The target is a DUF6916 domain-containing protein from Undibacterium: MTISLSLFQAHTGSCFDIFFDNQQQLRLQLQEVSQKPCEPGYQAFSLLFFCDGIYQLEQNTYPLQHPELGENMIFLVPVAQQGTGVLYQATYYIKAE

The starting binder is an antibody Fv: VH: EVQLLESGGGLEQPGGSLRLSCVVSGFTLRGAFMNWVRQAPGKGLEWVAIIIGDGDKIYHADSVKGRFTISRDDSKNTLFLQMNNLRAEDTAVYYCTTELFGRRGGDQDFWGQGTLVTVSS VL: DIVMTQSPLSLPVSPGEPASISCRSTQSLVSNGLIALDWYLQKPGQSPQLLIYLASKRASGVPDRFSGSGSGTYFTLKISRVEAEDFGVYYCVQNLHFPRTFGQGTKLEIK

This is the structural model for those sequences.
């Protein structure tokens, strides 16, 4: 699994899916990739996902499926309501590509 | 509603130890940039330490390095500052804070009310 | 360490007047097109509160009379019309390098 700022930036606006054992599926839209300034050799960024509907995820690591990026294990934290849905954030502080 | 509540401050002698706690509610510490910042009486703000992400990135100010250790307990959603070998110049109000990190609905950081540490003979 | 120098250290103004505070760093705060400079206000008896991040972006709930500008090593916070609730101590901080470093503070006082 490779978490990369540039890969997620290139797919802003696209959708990721979580599949559950009970045959339920949730679709999350990557609405925003935000950068934070950090020292050379590192990158700091966050991913903001939106999931509409009444089903709310608890904070946890989920396997997010994407047609181009494949499966990524992403720790999601619910951070806000937006309309009828919920915004989830994942935060990274990793070595630069 | 986000709340950060510091505790554990008090009066101590030089060379002594204190452990500060910051209980956080309304958001999850894991994945956040969490700081301790201090303010000596009548003085400006001084950054003390940060813990980032899932806790594998930790930095301390040179003035406290080797004496203070930032840590957290994710199961209790609590940030700590272990303060050893205290000096008079460590006298300050200690704040736990977040760093803003571009999240929607979170275009502000959060600060506790602070806990006073006094180091004197 | 990056030294942050604010000017002036004390700024008396009357309500309704504009105010301008500068902050200078000893190194550039630009990285990957982002500017690692924030502004805080500490009102009397309160914890600091974020006003401006990334040099120019207003934090949530901050009125638009506050604006930030600058890049590189020189930054300005402006208040277009000072209101009674604006007095207190203003701090700039850089968050590009460790240690994070604050300016000395500018006390905005009602004249």
């Amino acid at each position: 699994m490779t978490i990369s700022l540039s890969l997620f930036q290139a797919h802003t606006g696209s959708c990721f899916d979580i599949f559950f054992d009970n045959q339920q599926q949730l679709r999350l839209q990557l609405q925003e990739v935000s950068q934070k300034p950090c020292e050379p050799g590192y990158q700091a960024f966050s991913l903001l996902f939106f999931c509409d509907g009444i089903y709310q995820l608890e904070q946890n690591t989920y396997p997010l499926q994407h047609p181009e990026l494949g499966e990524n294990m992403i720790f999601l934290v619910p951070v806000a309501q937006q309309g009828t849905g919920v915004l989830y954030q994942a935060t990274y502080y990793i070595k630069a590509e | 509603e986000v709340q950060l509540l510091e505790s554990g401050g008090g009066l101590e002698q030089p060379g002594g130890s204190l452990r500060l706690s910051c209980v956080v509610s309304g958001f999850t510490l894991r994945g956040a940039f969490m700081n301790w910042v201090r303010q000596a009486p009548g003085k400006g703000l001084e950054w003390v330490a940060i813990i980032i992400g899932d806790g594998d990135k930790i930095y301390h100010a040179d003035s406290v390095k080797g004496r203070f250790t930032i840590s957290r307990d994710d199961s209790k959603n609590t940030l700590f500052l272990q303060m050893n070998n205290l000096r008079a110049e460590d006298t300050a109000v200690y704040y736990c804070t977040t760093e803003l990190f571009g999240r929607r609905g979170g275009d502000q950081d959060f600060w506790g009310q602070g806990t006073l540490v006094t180091v004197s003979s | 360490d990056i030294v942050m120098t604010q000017s002036p250290l004390s700024l008396p103004v009357s309500p309704g007047e504009p105010a301008s505070i500068s902050c200078r760093s000893t190194q550039s705060l630009v990285s990957n097109g982002l500017i690692a400079l924030d502004w805080y206000l500490q009102k009397p008896g309160q914890s600091p509160q974020l006003l401006i991040y990334l040099a120019s972006k207003r934090a949530s709930g901050v009125p638009d009379r506050f604006s930030g500008s600058g890049s590189g090593t020189y930054f300005t916070l402006k208040i277009s019309r000072v209101e009674a609730e604006d007095f207190g101590v203003y701090y700039c901080v850089q968050n590009l390098h460790f240690p994070r470093t604050f300016g000395q503070g500018t006390k905005l006082e009602i004249k």

The site spans several strands of the target and a loop running from P37 to P40. At the outset, the heavy chain covers the strands around K36, T91 and Y93, while the light chain gathers around the loop. Binder residues carry H: or L: for heavy or light chain and are numbered sequentially along each chain; residues without a prefix belong to the target. Every structure and every change in binding here is a computer prediction, with nothing measured in the lab.

## Variant 1: H:G102A

Does H:G102A show enhanced predicted affinity over the starting design? No, it is comparable, and the mutation is not kept.

This CDR-H3 glycine only grazes S34, S46 and Q89. As alanine, it forms a backbone hydrogen bond to S34, and L:R100 no longer sits close to the like charge of K36. Both changes look helpful, yet they bring no clear gain.

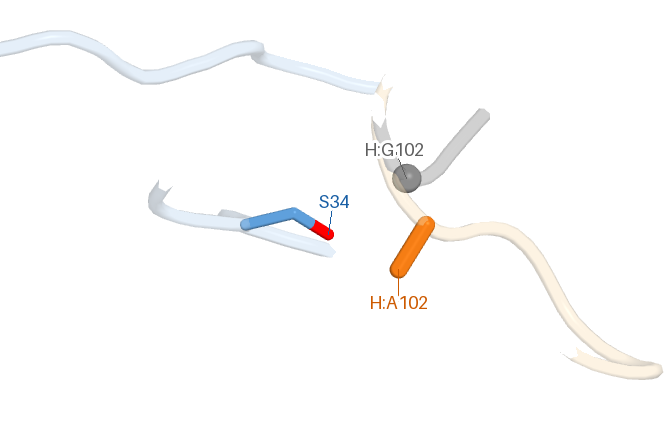
H:G102A beside S34, with the old side chain in gray, the new one in orange and the target's residues in blue. In every panel, a dashed line is a polar contact in that particular model; the text follows the consensus of the predictions, so the two can differ.

## Variant 2: H:F33Y and L:F98L

What do H:F33Y and L:F98L do to the binder's predicted affinity? They lower it sharply, and both are dropped.

H:F33, in CDR-H1, rests against K36 and Y93, while L:F98, in CDR-L3, brushes E39 and Y93. The variant cannot be placed on the target with confidence, so its contacts are unknown. The added hydroxyl may fit poorly, but either mutation could be responsible.

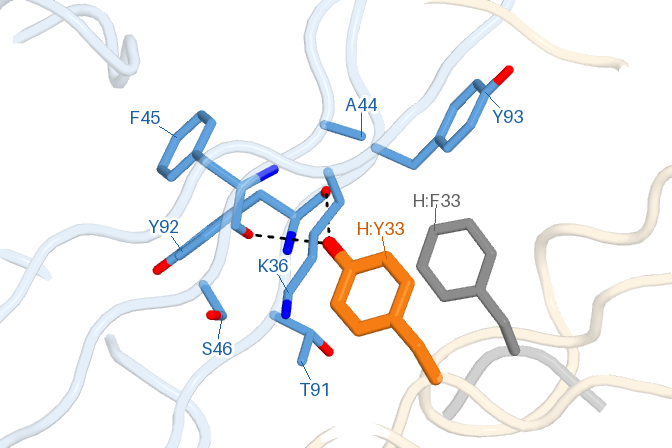
H:F33Y with K36, A44, F45, S46, T91, Y92 and Y93.

## Variant 3: H:R104S

Is modelled binding stronger or weaker with H:R104S? Stronger, and this variant becomes the running best.

The CDR-H3 arginine makes only glancing contact with L48, V79 and A80. With serine there, the backbone hydrogen-bonds to E32. Shedding a long, flexible side chain that is doing little may let the loop settle against the strands.

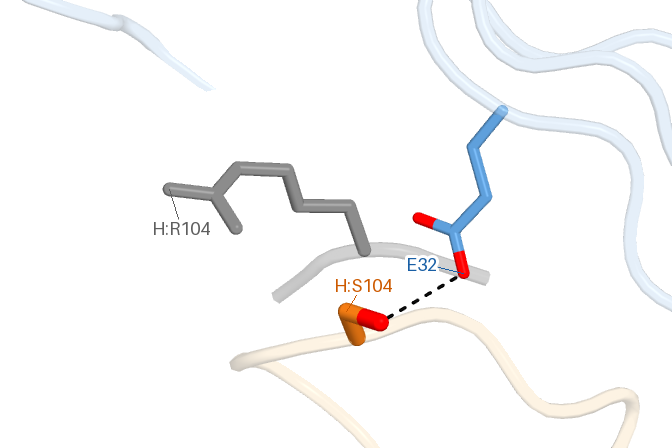
H:R104S near E32, with the old binder laid onto the new pose.

## Variant 4: L:N95Y

Can you tell how predicted binding shifts, if at all, with L:N95Y? It shifts far downward, so the asparagine stays.

L:N95, in CDR-L3, lies at the fringe of K36 and P37. Tyrosine presses against P37, and H:F33 gains contact with T91. These additions do not explain the loss, though the large ring may strain the antibody's own loops.

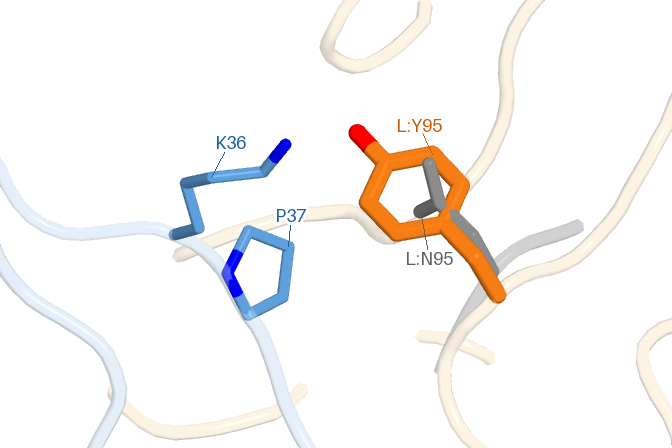
L:N95Y next to K36 and P37.

## Variant 5: L:S31Y and L:I35M

Would the variant with L:S31Y and L:I35M be preferred over the running best? Yes, it is predicted to bind better, and both mutations are carried forward alongside H:S104.

Both lie in CDR-L1. L:S31 offers a hydrogen bond to the backbone of C38, whereas tyrosine lies along K36, P37 and C38 and hydrogen-bonds to the backbone of Y42. An aromatic ring is a natural partner for proline and for the hydrocarbon stem of lysine. Position 35 goes from skimming P37 to having no lasting contact. Nearby, H:L100 gains a backbone hydrogen bond to K36, while L:L34 loses touch with that lysine. The contacts point to the tyrosine, but this variant alone cannot divide the credit.

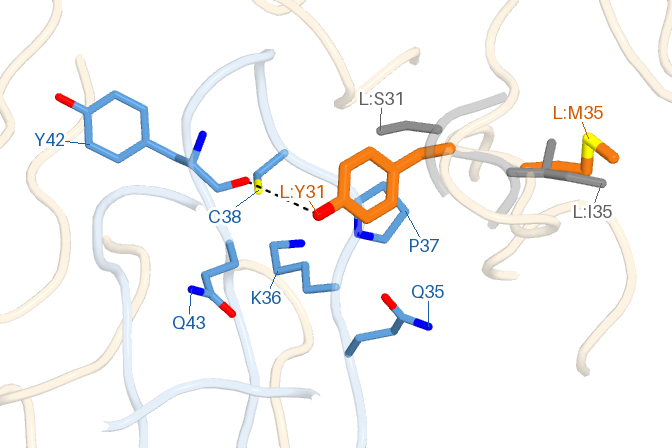
L:S31Y and L:I35M with Q35, K36, P37, C38, Y42 and Q43.

## Variant 6: H:F101I

Does H:F101I enhance predicted affinity over the running best? No, the two are comparable, and phenylalanine remains.

This CDR-H3 ring spreads over K36, A44, F45, S46 and T91. Isoleucine gives up A44 and S46 but holds the rest, and H:T28 picks up F75. A hydrophobic side chain seems to suffice here without being aromatic.

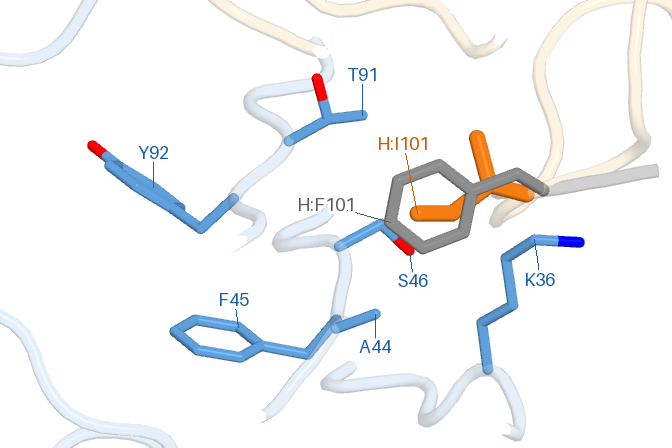
H:F101I among K36, A44, F45, S46, T91 and Y92.

## Variant 7: H:S104N

What does H:S104N do to computed affinity? It lowers it, and serine is retained.

In the running best, H:S104 now hydrogen-bonds to Q89. Asparagine does so too, and also leans on V79 and Q89. However, the backbone bonds from H:G31 to T91 and from H:R103 to Q89 disappear, while H:R103 bonds to Q31 and E32, and L:H97 to E39. The trade may leave the heavy chain less well seated on the strand bearing Q89 and T91.

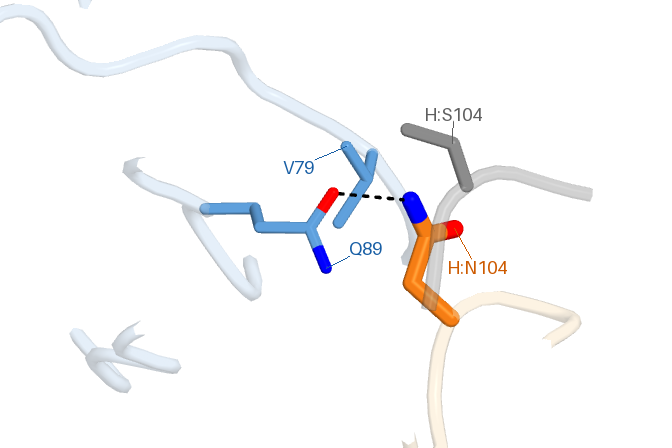
H:S104N beside V79 and Q89.

## Variant 8: L:L34I

Pick the word for the predicted binding of L:L34I: stronger or weaker? Neither; it is about equal, and the running best is unchanged.

The CDR-L1 leucine touches Q35 and P37, and isoleucine keeps only P37. Meanwhile H:F33 gains A44 and H:F101 loses S46. Either isomer appears to give the proline adequate hydrophobic cover.

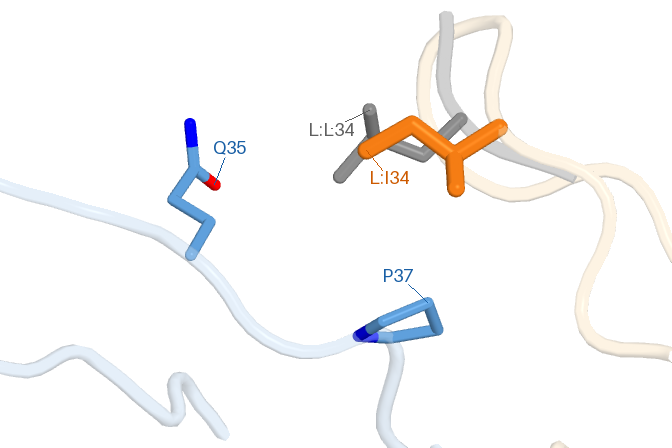
L:L34I with Q35 and P37.

## Variant 9: H:F33V

How does modelled binding shift with H:F33V? It shifts steeply downward, and the mutation is discarded.

With valine replacing the ring that meets K36 and Y93, no reliable pose emerges. Since this mutation comes alone, it shows that the position matters. A short, branched side chain probably cannot bridge the lysine's stem and the tyrosine's ring.

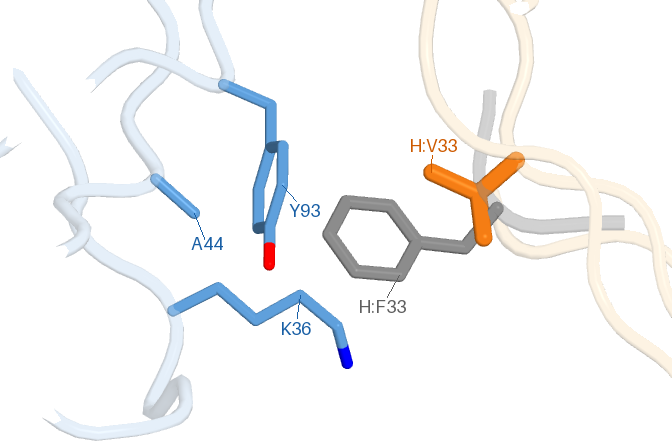
H:F33V near K36, A44 and Y93, with the variant laid onto the earlier design's pose.

## Variant 10: H:R30G

Would H:R30G be preferred for engaging the target? No, the running best is expected to bind far better, and it stands.

The CDR-H1 arginine lies against F75, while glycine merely skirts V77 and T91. H:D54 takes up contact with F75, H:F33 meets T91, and H:T28 swaps its hydrogen bond to Q59 for one to the backbone of P78. H:K57 also leaves Y42, and H:L100 loses its bond to K36. Such scattered changes suggest that the arginine helps position the heavy chain, or that glycine makes the loop too flexible.

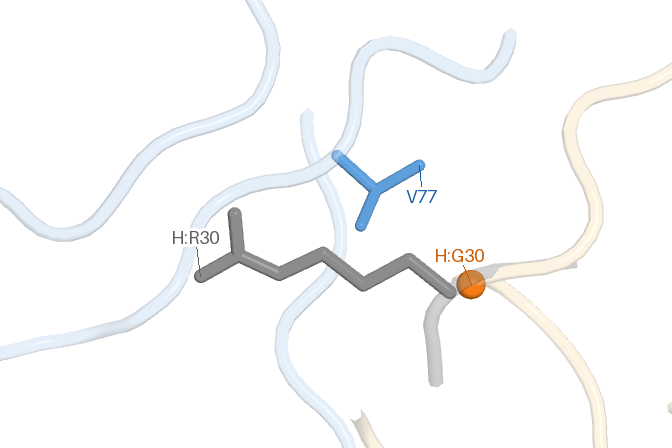
H:R30G near V77, with the old binder laid onto the new pose.

## Variant 11: H:F33M and H:F101D

Do H:F33M and H:F101D together enhance predicted affinity? No, it is greatly diminished, and neither is kept.

Methionine holds Y93 but lets go of K36. Aspartate hydrogen-bonds to Q89 but abandons the whole patch that H:F101 covers. H:E99 no longer nestles against K36, and H:R103 loses L48 and its salt bridge with E32. New contacts with Q89, V79 and P40 do not compensate. Stripping the nonpolar cover from K36 is a plausible cause, though the two mutations cannot be separated.

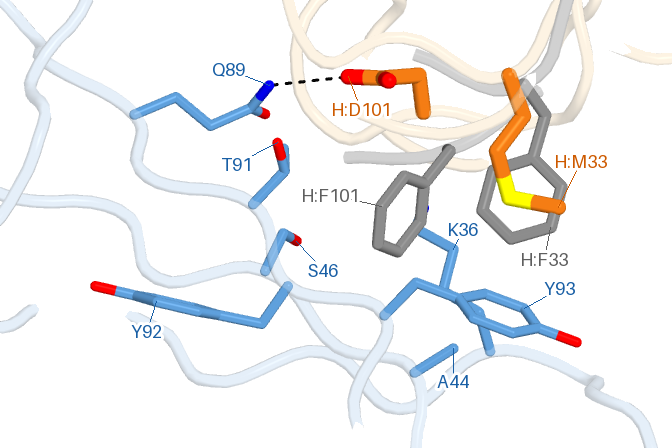
H:F33M and H:F101D with K36, A44, S46, Q89, T91, Y92 and Y93.

## Variant 12: H:T28H and H:F33E

What do H:T28H and H:F33E do to modelled affinity? They lower it a great deal, so both are set aside.

In CDR-H1, histidine preserves the threonine's hydrogen bond and contact with Q59 but loses V77. Glutamate trades the ring's contacts with K36 and Y93 for a salt bridge to K36. The binder moves, with L:Y31 reaching P40 and G41 while H:E99 and H:L100 loosen their hold on K36. The lysine already has an acidic partner in H:E99, so another may be poor payment for a ring, although the histidine could share the blame.

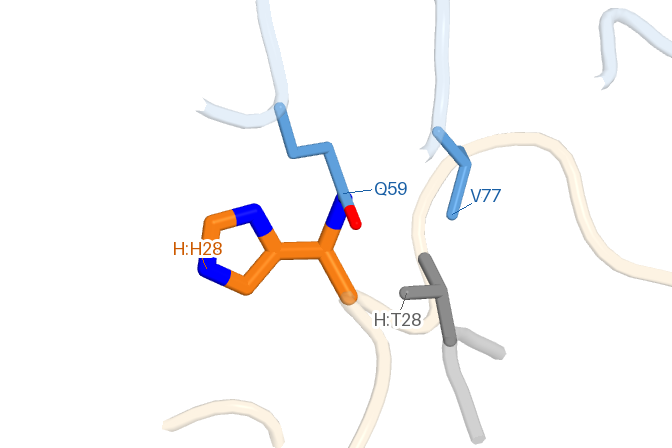
H:T28H beside Q59 and V77.

## Variant 13: H:S104R

Is predicted binding stronger or weaker with H:S104R? Stronger, making this the new running best, with L:Y31 and L:M35 still in place.

The mutation restores the starting residue, which now behaves differently. Arginine hydrogen-bonds to Q89, as serine does, and also lies against V77. H:F101 replaces H:R103 in making a backbone bond to Q89, and H:T28 gains F75. The CDR-L1 mutations have presumably adjusted the fit enough to put the long side chain to use. A residue's value can depend on the rest of the binder.

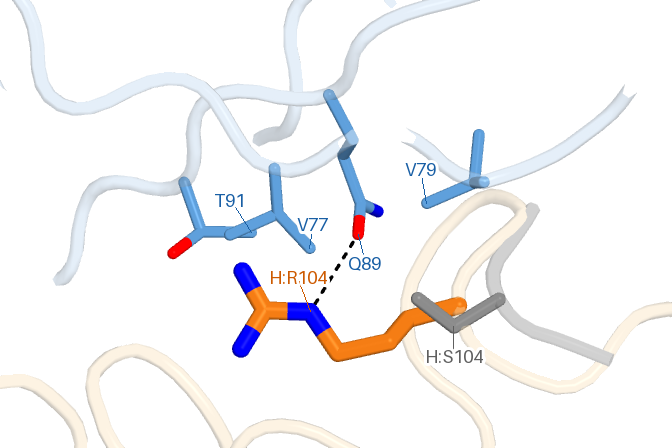
H:S104R with V77, V79, Q89 and T91.

## Variant 14: H:L100D and L:N32D

Which way does computed binding shift, if at all, with H:L100D and L:N32D? It shifts strongly downward, and the pair is rejected.

In CDR-H3, position 100 loses its backbone hydrogen bond to K36 and is left grazing Q89. In CDR-L1, aspartate keeps the asparagine's hydrogen bond to Q35, and L:Y31 gains contact with Q35. The lost bond suggests a disturbed CDR-H3, but either new charge could be costly to shield from water.

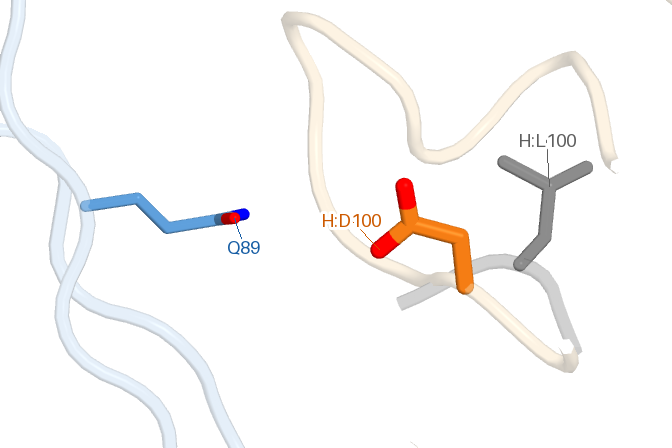
H:L100D near Q89.

## Variant 15: H:Y59W

Would H:Y59W be preferred over the running best? No, neither is predicted to bind appreciably better, so tyrosine stays.

By now this CDR-H2 residue sits only loosely beside E39, Y42 and Y93. Tryptophan settles against Y93, and L:H97 gains a hydrogen bond to E39. With H:F33, H:I52 and H:K57 already around Y93, further cover may add little.

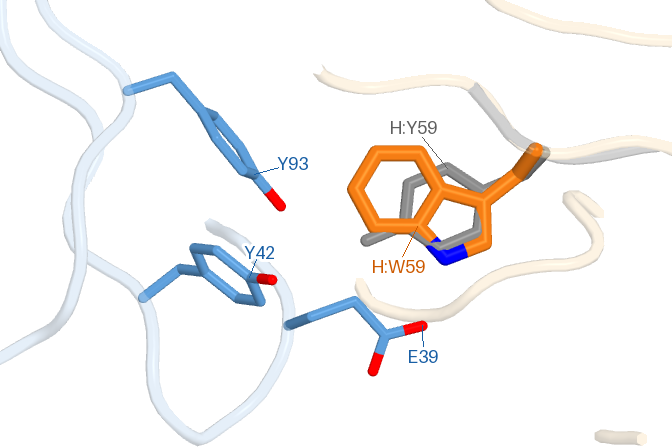
H:Y59W with E39, Y42 and Y93.

## Variant 16: H:F33L and H:G102I

Does the variant with H:F33L and H:G102I show enhanced modelled affinity? No, it is much diminished, and the running best holds.

Leucine keeps K36 but loses Y93, and isoleucine presses on S34 where glycine hardly makes contact. H:K57 gains a salt bridge to E39 and a hydrogen bond to Y42, while H:R104 slips off V77. The loss fits a need for phenylalanine's reach at position 33, but crowding at position 102 may also contribute.

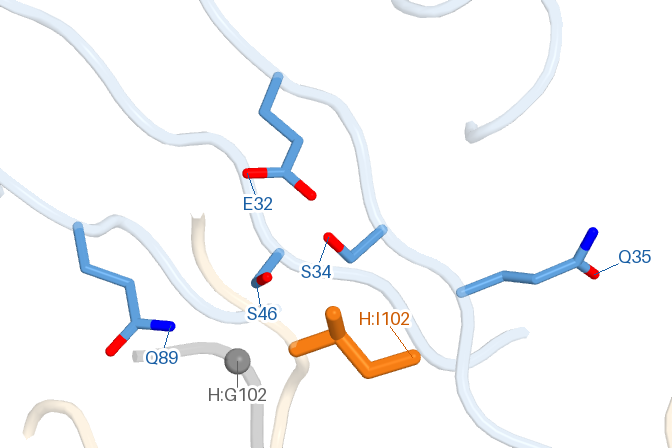
H:G102I with E32, S34, Q35, S46 and Q89.

## Variant 17: L:Y31S

What does L:Y31S do to predicted affinity? It lowers it substantially, and tyrosine is retained.

Serine touches P37 and regains its hydrogen bond to the backbone of C38, but cannot match the ring's spread across K36, P37 and C38. In the heavy chain, H:L100 loses its bond to K36, and H:F101 and H:R104 lose theirs to Q89. Because L:M35 is still present, this variant isolates the tyrosine's importance and supports the idea that it helps seat CDR-H3.

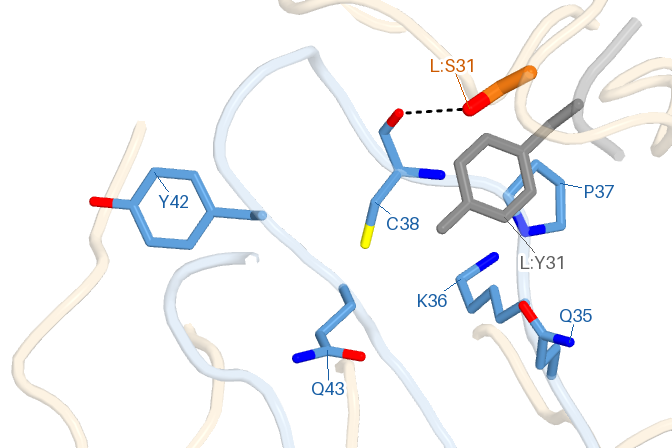
L:Y31S with Q35, K36, P37, C38, Y42 and Q43.

## Variant 18: H:R104W

Stronger or weaker: which describes the computed binding of H:R104W? Weaker by a wide margin, so arginine stays.

Tryptophan covers V77 and V79 but makes no hydrogen bond to Q89. H:T28 also loses F75, and L:F98 loses E39. Nonpolar bulk alone seems insufficient, and the asparagine variant shows that a bond to Q89 is no guarantee either. Arginine may succeed by supplying that bond on a flexible stem that leaves its neighbors well placed.

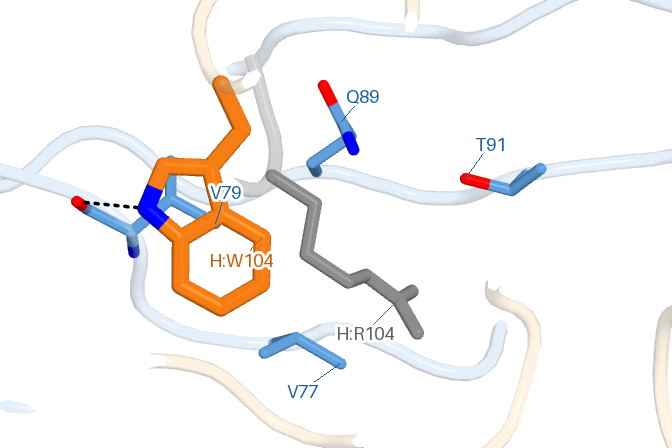
H:R104W with V77, V79, Q89 and T91.

## What the target wants

The best design overall is variant 13: VH: EVQLLESGGGLEQPGGSLRLSCVVSGFTLRGAFMNWVRQAPGKGLEWVAIIIGDGDKIYHADSVKGRFTISRDDSKNTLFLQMNNLRAEDTAVYYCTTELFGRRGGDQDFWGQGTLVTVSS VL: DIVMTQSPLSLPVSPGEPASISCRSTQSLVYNGLMALDWYLQKPGQSPQLLIYLASKRASGVPDRFSGSGSGTYFTLKISRVEAEDFGVYYCVQNLHFPRTFGQGTKLEIK

It differs from the start only by L:S31Y and L:I35M, since H:R104 has been restored. It is predicted to bind far better than the starting design, and its interface is modelled with confidence.

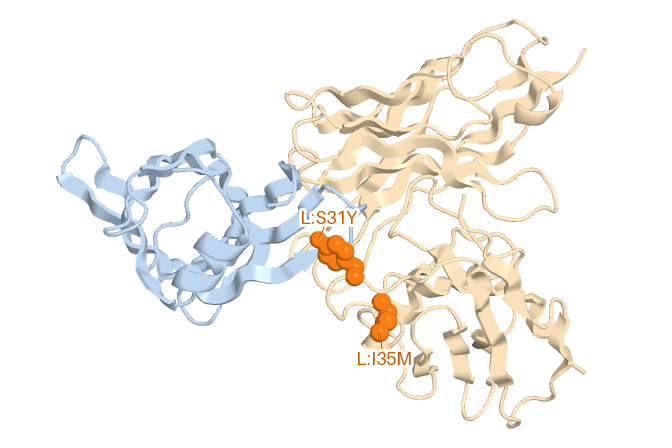
The whole final complex, with the target in pale blue, the binder in pale orange and the side chains that differ from the start as orange spheres.

The predictions favor a binder that surrounds K36 and P37 with nonpolar surface. Tyrosine at L:31 covers both, and phenylalanine at H:33 links K36 to Y93. H:101 does well with phenylalanine or isoleucine, and L:34 with leucine or isoleucine. H:E99 supplies the lysine's salt bridge and H:L100 a backbone hydrogen bond, while L:L96 grips the P37 to E39 stretch. L:M35 has no demonstrated benefit of its own.

Across the strands, the models favor arginine at H:30 against F75 and, once L:Y31 and L:M35 are present, arginine at H:104 to reach V77 and Q89. H:T28 bonds to Q59, and H:R103 pairs with E32.

The predictions disfavor valine at H:33, glycine at H:30, serine at L:31, tyrosine at L:95, and asparagine or tryptophan at H:104. Every other replacement of H:F33, and every variant adding an acidic residue, also fares badly, though always alongside a second mutation. Extra contacts from H:G102A or H:Y59W bring no clear predicted gain, so the models favor preserving the fit around K36 over simply touching more of the target.